User: What is the target, and where does the binder sit?

Advisor: The target is a DUF433 domain-containing protein from Halobacteria, possibly just one domain of it. The site spans two helical stretches and nearby loops, including the tail, mixing hydrophobic patches with charged and polar side chains. All structures and outcomes here come from computation, not from laboratory measurement.

User: The target sequence is: MTIVADEDILGGEPRVEGTRIGVRHIAGKVVSGGQTPAYVADQYDISLASVYEALSYYYANLEEMKGFERENAEAFERVHDDGLQPKEPVS

The starting design, a 65-residue minibinder, is: SELYEKMFSKLPTVAEKLEKFIDENGLEEDKEILDIIERAAETKDYGDLLDATSAIREFVKEYVQ

A model of the two together, with the target as the first chain:
């Protein structure tokens, strides 16, 4: 059980290997949402060990986590405030 | 947090704008993002919000100036 990152999955956010369950997803439910690690493990159908490994990664890498939060918020606000211009025409 | 509660309330608008952008630019293969956003708006689950915002960030990075 390992925390991995891949640019093509969750925008490169760290995740539980073999899943699309991000470290921030687990931390969001446990730390912010007050759910127990055991409940989250059952809810996501992953081992309790994986939940604790994700939480360990989260607290060991808070600046990285804040960076992803900021990037996600910035992209969200660009879409909401609009002015969306495509990079290149598809054809 | 209050920041994320504001994002939850804005999700329907974000979905609408992305749907329009997808339709205008022929990106129908990427419409899964709309389902992800709708789920977050319906559940108000923090994990679903993070999934939606991560998908939005990737979409913007891939397709938007």
């Amino acid at each position: 059980m390992t925390i991995v990152a891949d640019e093509d999955i969750l925008g490169g956010e760290p995740r539980v290997e073999g899943t699309r369950i991000g470290v921030r997803h687990i931390a969001g439910k446990v730390v912010s949402g007050g759910q127990t690690p055991a409940y989250v493990a059952d809810q996501y159908d992953i081992s309790l060990a994986s939940v604790y490994e994700a939480l360990s990664y989260y607290y060991a890498n808070l600046e990285e986590m804040k960076g992803f939060e900021r990037e996600n918020a910035e992209a969200f606000e660009r879409v909401h405030d609009d002015g969306l211009q495509p990079k290149e025409p598809v054809s | 947090s209050e920041l994320y509660e504001k994002m939850f309330s804005k999700l329907p608008t974000v979905a609408e704008k992305l749907e329009k952008f997808i339709d205008e630019n022929g990106l129908e293969e990427d419409k899964e993002i709309l389902d992800i956003i709708e789920r977050a708006a319906e559940t108000k689950d923090y994990g679903d919000l993070l999934d939606a915002t991560s998908a939005i960030r990737e979409f913007v990075k891939e397709y938007v100036q």

How do they fit together?

Advisor: The binder's first helix lies along the target's Phe76, Val79 and His80. Its third helix runs past the target's Arg24, His25 and Asn72, the loop before that helix approaches the target's Lys29, and its C-terminal end follows the target's tail around Lys87.

User: The first trial is p.Met7Leu in the binder. How does it fare?

Advisor: It is predicted to be harmless, scoring level with the starting design, which remains the current lead. In the first helix, Met7 rests against the target's Ala73 and Phe76, while leucine keeps only Phe76. The binder's Gln65 also gains a hydrogen bond to the backbone of target Pro86.

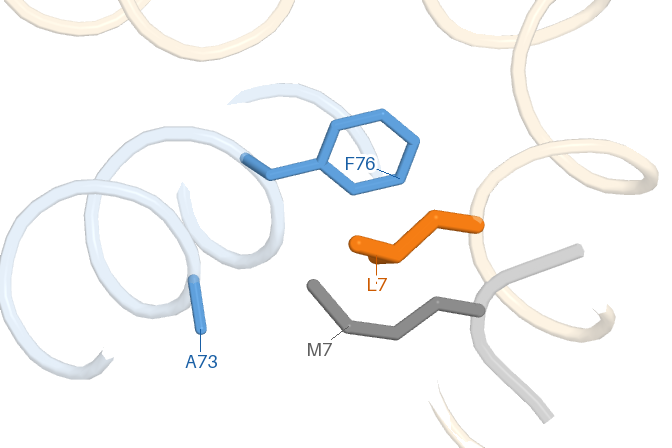
The binder's p.Met7Leu is shown beside Ala73 and Phe76, with the old side chain gray, the new one orange and target residues blue. The close-ups each come from a single predicted structure, whose polar contacts are dashed; only those that persist from model to model count as bonds in the text.

User: What about p.Tyr46Ala?

Advisor: The replacement scores about the same and is not kept. Tyr46, in the binder's third helix, covers the target's Gly28 and Ser32, whereas alanine makes no lasting contact. The binder's Tyr4 also loses its hydrogen bond to target Glu69. The ring's packing appears dispensable.

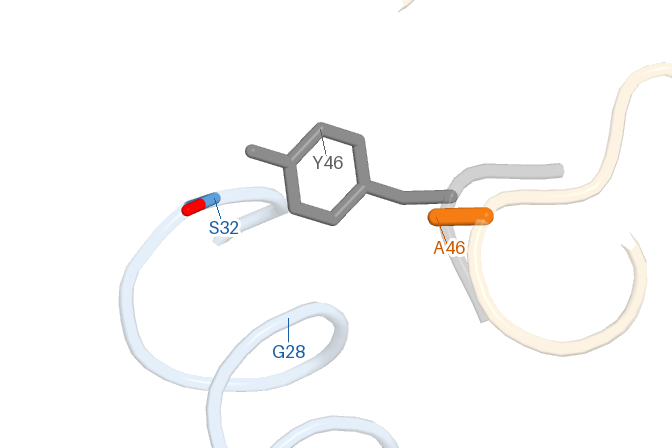
The binder's p.Tyr46Ala is shown with target Gly28 and Ser32.

User: And p.Tyr46His?

Advisor: This too is predicted to be harmless, leaving the current lead unchanged. Histidine offers a smaller, more polar ring that does not settle against the target's Gly28 and Ser32. As with alanine, giving up those contacts has no evident cost.

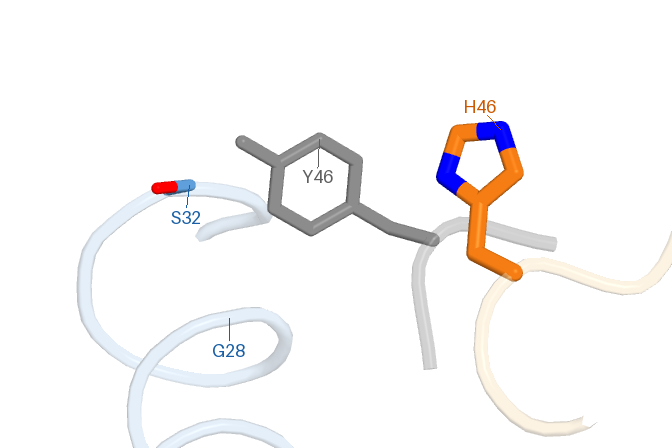
Target Gly28 and Ser32 are drawn around the binder's p.Tyr46His.

User: How does p.Glu62Trp do?

Advisor: It scores level with the current lead and is set aside. Near the end of the binder's third helix, glutamate only grazes the target's Lys87, and so does tryptophan. A large hydrophobic surface presumably adds little where it has nothing to lie against.

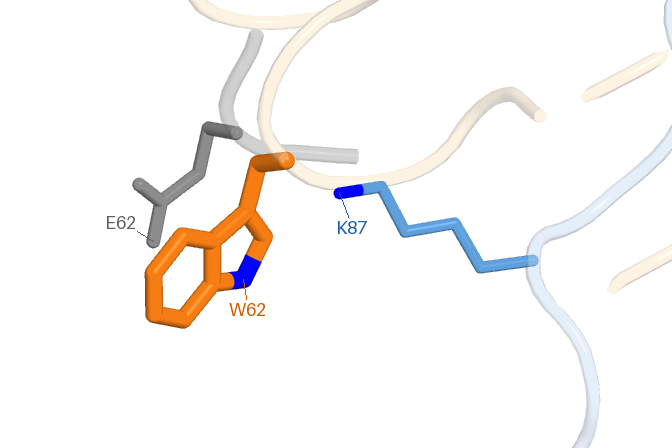
The binder's p.Glu62Trp appears with target Lys87.

User: What happens with p.Tyr4Phe?

Advisor: The prediction is neutral, so tyrosine stays. In the binder's first helix, Tyr4 hydrogen-bonds to the target's Glu69. Phenylalanine lacks the hydroxyl, loses that bond and merely brushes the target's Ser32, suggesting that the bond contributes little.

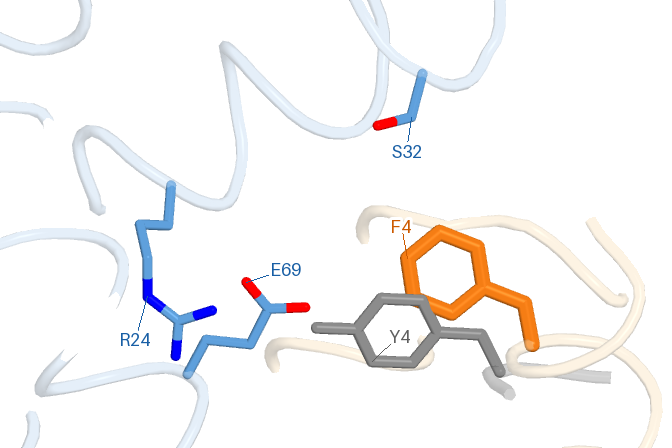
The binder's p.Tyr4Phe is shown among target Arg24, Ser32 and Glu69.

User: And p.Lys17Arg?

Advisor: It is predicted to be harmless, and is not adopted. Lys17, in the binder's first helix, lies against the target's Val79 and His80 and hydrogen-bonds to the His80 backbone. Arginine, also a long, positive donor, preserves both interactions with His80 but lets go of Val79.

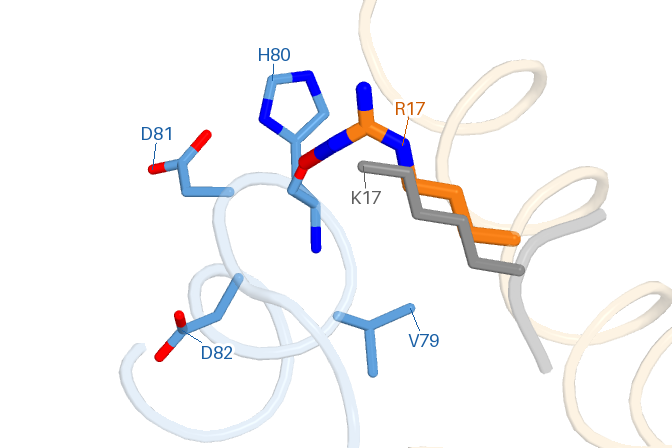
Target Val79, His80, Asp81 and Asp82 accompany the binder's p.Lys17Arg.

User: What does p.Lys10Gly do?

Advisor: It is predicted to be helpful, and this variant becomes the current lead. Lys10, in the binder's first helix, leans on the target's Phe76 and His80, which glycine hardly reaches. The binder's Arg57 also loses a hydrogen bond to the backbone of target Gly11.

Lost contacts do not explain a gain, and glycine usually destabilizes helices. Possibly the long, charged side chain fits this patch poorly.

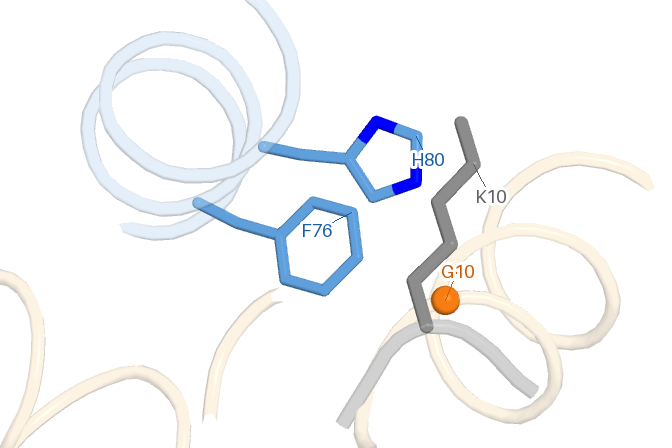
The binder's p.Lys10Gly is shown beside target Phe76 and His80.

User: With Gly10 in place, how does p.Val60His compare?

Advisor: It scores about the same, so valine stays. From the binder's third helix, Val60 now only skims the target's Ala75, Arg78 and Val79, while the larger histidine rests against Arg78. The binder's Lys17 and Ile56 gain contacts with target Val79, but its Gln65 loses a backbone hydrogen bond to target Arg78. These changes may cancel out.

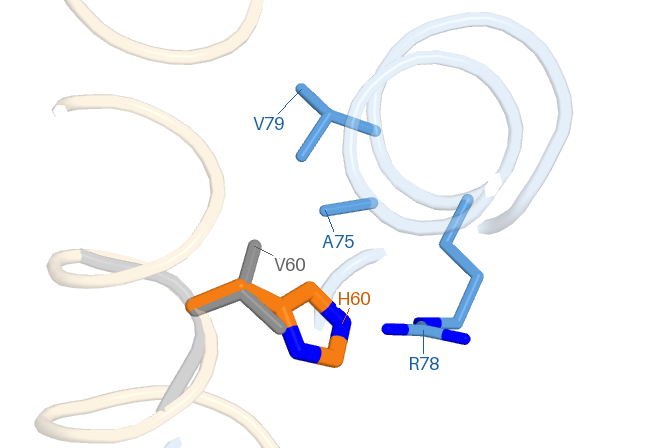
The binder's p.Val60His appears among target Ala75, Arg78 and Val79.

User: What about p.Asp45Asn?

Advisor: This replacement is predicted to be harmful and is dropped. Asp45, in the loop before the binder's third helix, forms a salt bridge with the target's Lys29. Asparagine has only glancing contact with Lys29 and Gln35, and the binder's Tyr46 slips off target Gly33. Because asparagine is similar in size but neutral, the missing negative charge is the likely cause.

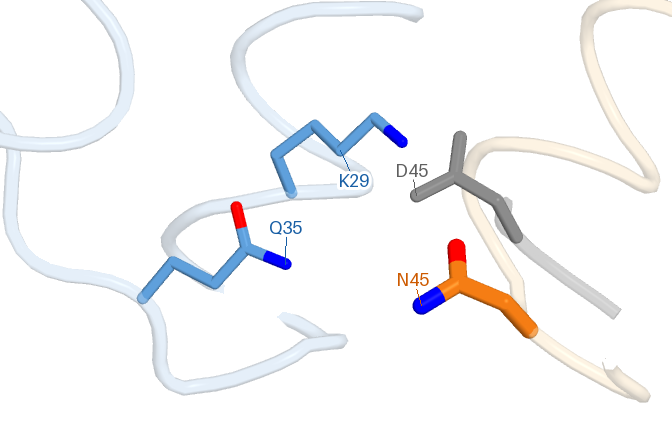
Target Lys29 and Gln35 are drawn with the binder's p.Asp45Asn.

User: And p.Glu62Gln?

Advisor: It scores on a par with the current lead and is not kept. Glutamine, like the binder's original glutamate, sits at the fringe of the target's Lys87. Unlike Asp45, this acid has no salt bridge to lose, which may be why removing its charge is tolerated.

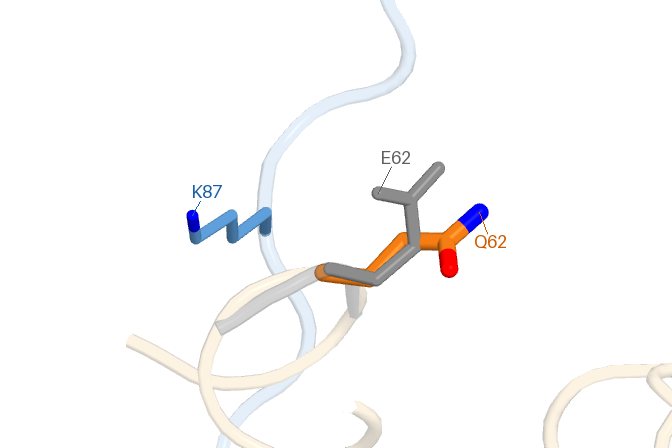
The binder's p.Glu62Gln is shown near target Lys87.

User: How does p.Asn25Ile fare?

Advisor: The predicted effect is neutral, and asparagine stays. Both side chains reach from the binder's first helix to the target's Pro86, and with isoleucine the binder's Phe21 also meets target Gln85. A hydrophobic neighbor might suit proline's ring, but no advantage emerges.

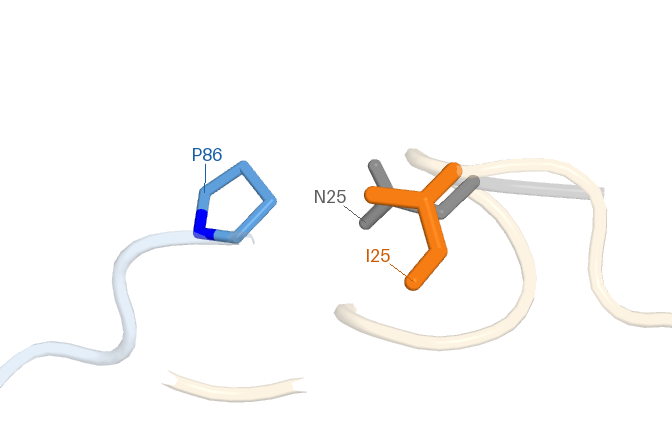
The binder's p.Asn25Ile appears beside target Pro86.

User: What comes of p.Val14Leu?

Advisor: It scores below the current lead and is discarded. Val14, in the binder's first helix, nestles against the target's Phe76, Val79 and His80, while leucine loses His80. Elsewhere, the binder's Arg57 gains a hydrogen bond to the backbone of target Leu10, and its Gln65 rests on target Gln85, without rescuing the result. The compact valine probably fits this patch better than a longer side chain.

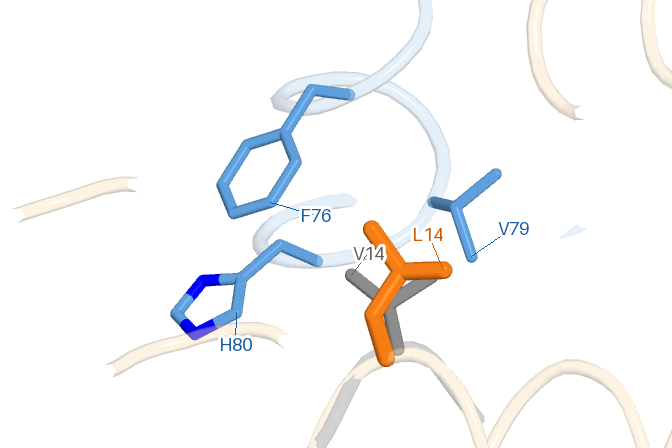
Target Phe76, Val79 and His80 surround the binder's p.Val14Leu.

User: And p.Met7Gln?

Advisor: This is predicted to be helpful, so Gln7 joins Gly10 in the current lead. Methionine and glutamine both lie against the target's Phe76, while the binder's Leu3 and Leu11 lose contact with target Ala73 and Phe76, respectively.

The contacts leave the gain unexplained. Glutamine's polar tip may suit a partly exposed position, which would fit leucine's neutral result, although that trial uses a design without Gly10.

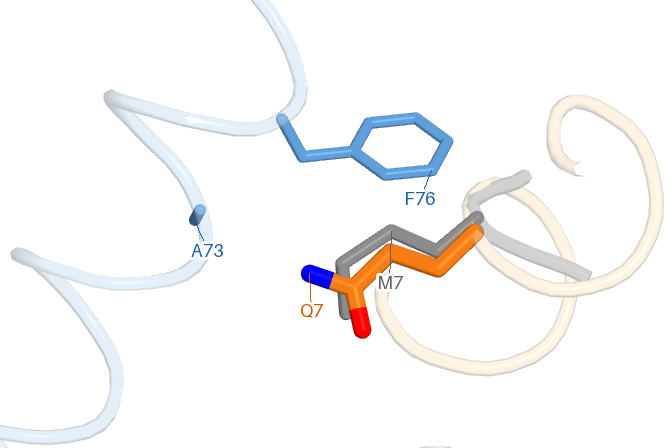
The binder's p.Met7Gln is shown with target Ala73 and Phe76.

User: What does p.Tyr46Lys do?

Advisor: It is predicted to be harmful, and tyrosine stays. The binder's Tyr46 now covers the target's Gly28, Ser32 and Gly33. Lysine holds none of them, and the binder's Tyr4 loses its packing against target Glu69.

Alanine and histidine give up the ring's contacts without penalty in the starting design, so lost packing alone is an unconvincing explanation. Repulsion from the target's nearby Lys29 is a plausible one.

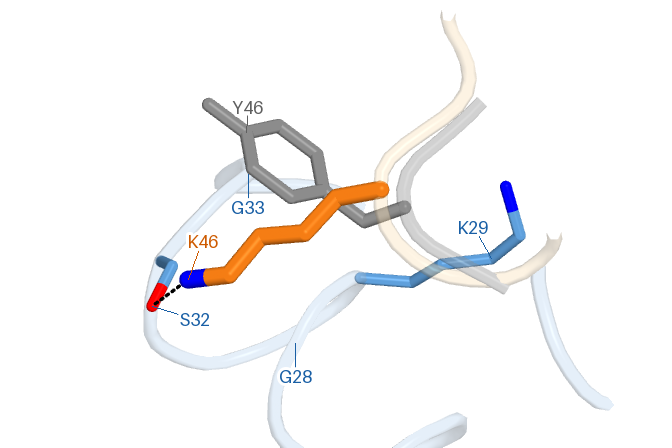
The binder's p.Tyr46Lys appears with target Gly28, Lys29, Ser32 and Gly33.

User: How about p.Ser54Thr?

Advisor: It is predicted to be harmless but is not carried forward. In the binder's third helix, threonine keeps serine's hydrogen bond to the target's Asn72 and, with its extra methyl group, also touches target Leu10. The binder's Arg57 gains a hydrogen bond to that leucine's backbone, and its Val60 meets target Arg78. Extra contacts need not mean a better design.

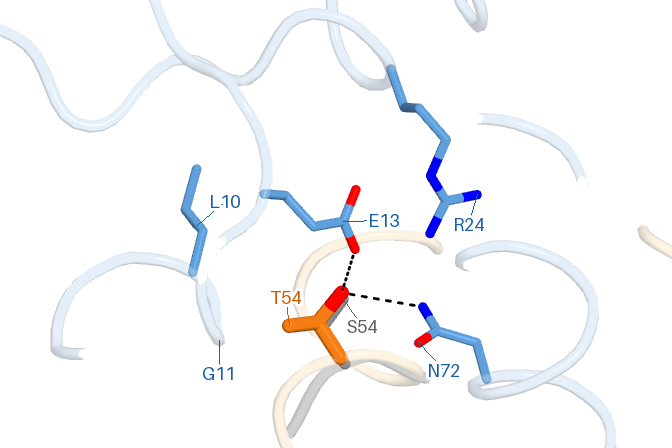
The binder's p.Ser54Thr is shown among target Leu10, Gly11, Glu13, Arg24 and Asn72.

User: And p.Asp45Tyr?

Advisor: This scores far below the current lead and is rejected. Tyrosine cannot make the salt bridge that the binder's Asp45 forms with the target's Lys29. The variant has no reliably predicted placement on the target, so its contacts are unknown. Lost charge fits both this result and asparagine's, and the ring's bulk may add to the damage.

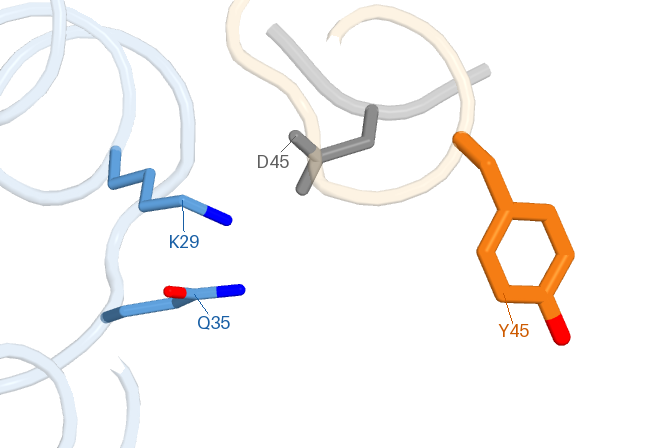
The binder's p.Asp45Tyr, laid onto the earlier design's pose, is shown with target Lys29 and Gln35.

User: What happens with p.Leu50Asn?

Advisor: It scores far above the current lead and takes its place, retaining Gln7 and Gly10. Leu50, in the binder's third helix, lies against the target's Arg24 and His25. Asparagine keeps that packing and adds hydrogen bonds to both the backbone and side chain of Arg24. Its amide can donate and accept such bonds, which probably suits this polar patch better than leucine's hydrocarbon.

Nearby contacts shift too. The binder's Asp48 gains a salt bridge with target Lys29, while its Asp45 adds packing against Lys29 and a hydrogen bond to target Gln35. Meanwhile, the binder's Asp51 and Thr53 lose hydrogen bonds to target His25 and Asn72, respectively, and its Tyr4 loses packing against target Glu69.

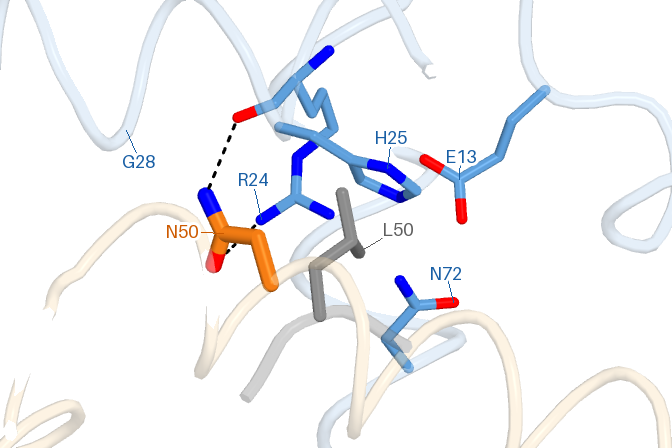
Target Glu13, Arg24, His25, Gly28 and Asn72 are drawn around the binder's p.Leu50Asn.

User: How does p.Asp51Phe compare?

Advisor: It scores about the same, so aspartate stays. Either side chain rests against the target's His25 from the binder's third helix, suggesting that charge matters little here. With phenylalanine, the binder's Tyr4 loses its hydrogen bond to target Glu69, and its Lys17 and Thr53 lose packing against target His80 and Asn72, at no clear cost.

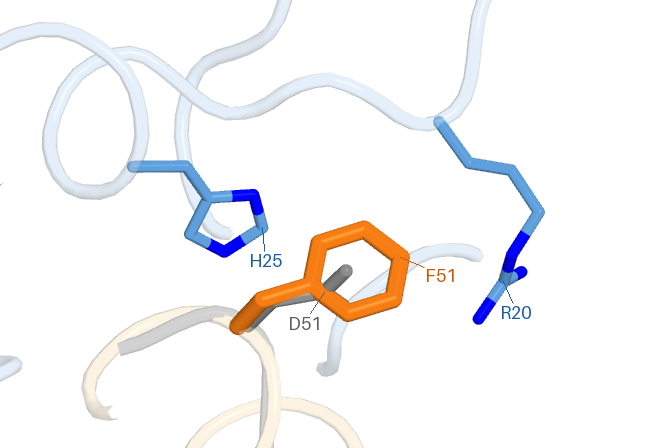
The binder's p.Asp51Phe is shown with target Arg20 and His25.

User: Which design is best overall?

Advisor: The one carrying p.Met7Gln+p.Lys10Gly+p.Leu50Asn, which scores far above the starting design and has a confidently predicted interface.

Its sequence is: SELYEKQFSGLPTVAEKLEKFIDENGLEEDKEILDIIERAAETKDYGDLNDATSAIREFVKEYVQ

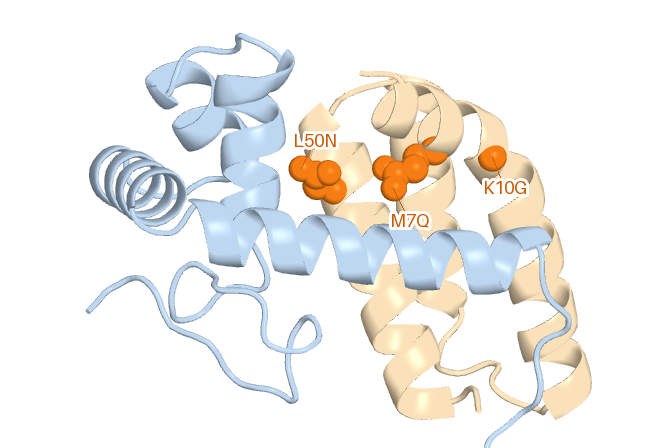
The whole final complex shows the target in pale blue, the binder in pale orange and the side chains that differ from the start as orange spheres.

User: What does this target want from a binder?

Advisor: The predictions favor polar partners for the target's Arg24 and Lys29. On the binder, that means a small hydrogen-bonding amide at position 50 and a negative charge at 45, joined by Asp48. Against the target's Phe76, Val79 and His80, they favor a compact hydrophobic valine at binder position 14, with glutamine at 7 and glycine at 10, although the reasons for those two are uncertain.

The modelled interface also rests on the binder's Arg57, which forms salt bridges with target Glu13 and Glu71, and Glu58, which pairs with target Arg20. The binder's Phe21 and Val64 lie against target Leu84, and its Tyr63 and Gln65 make backbone hydrogen bonds with the target's tail. No trial replaces these residues, so their importance is inferred from contacts alone.

Binder positions 4, 17, 25, 51, 54, 60 and 62 tolerate the replacements tried, without gain. The predictions argue against removing the charge at 45, especially with a bulky ring, against placing lysine at 46, and against enlarging Val14 to leucine.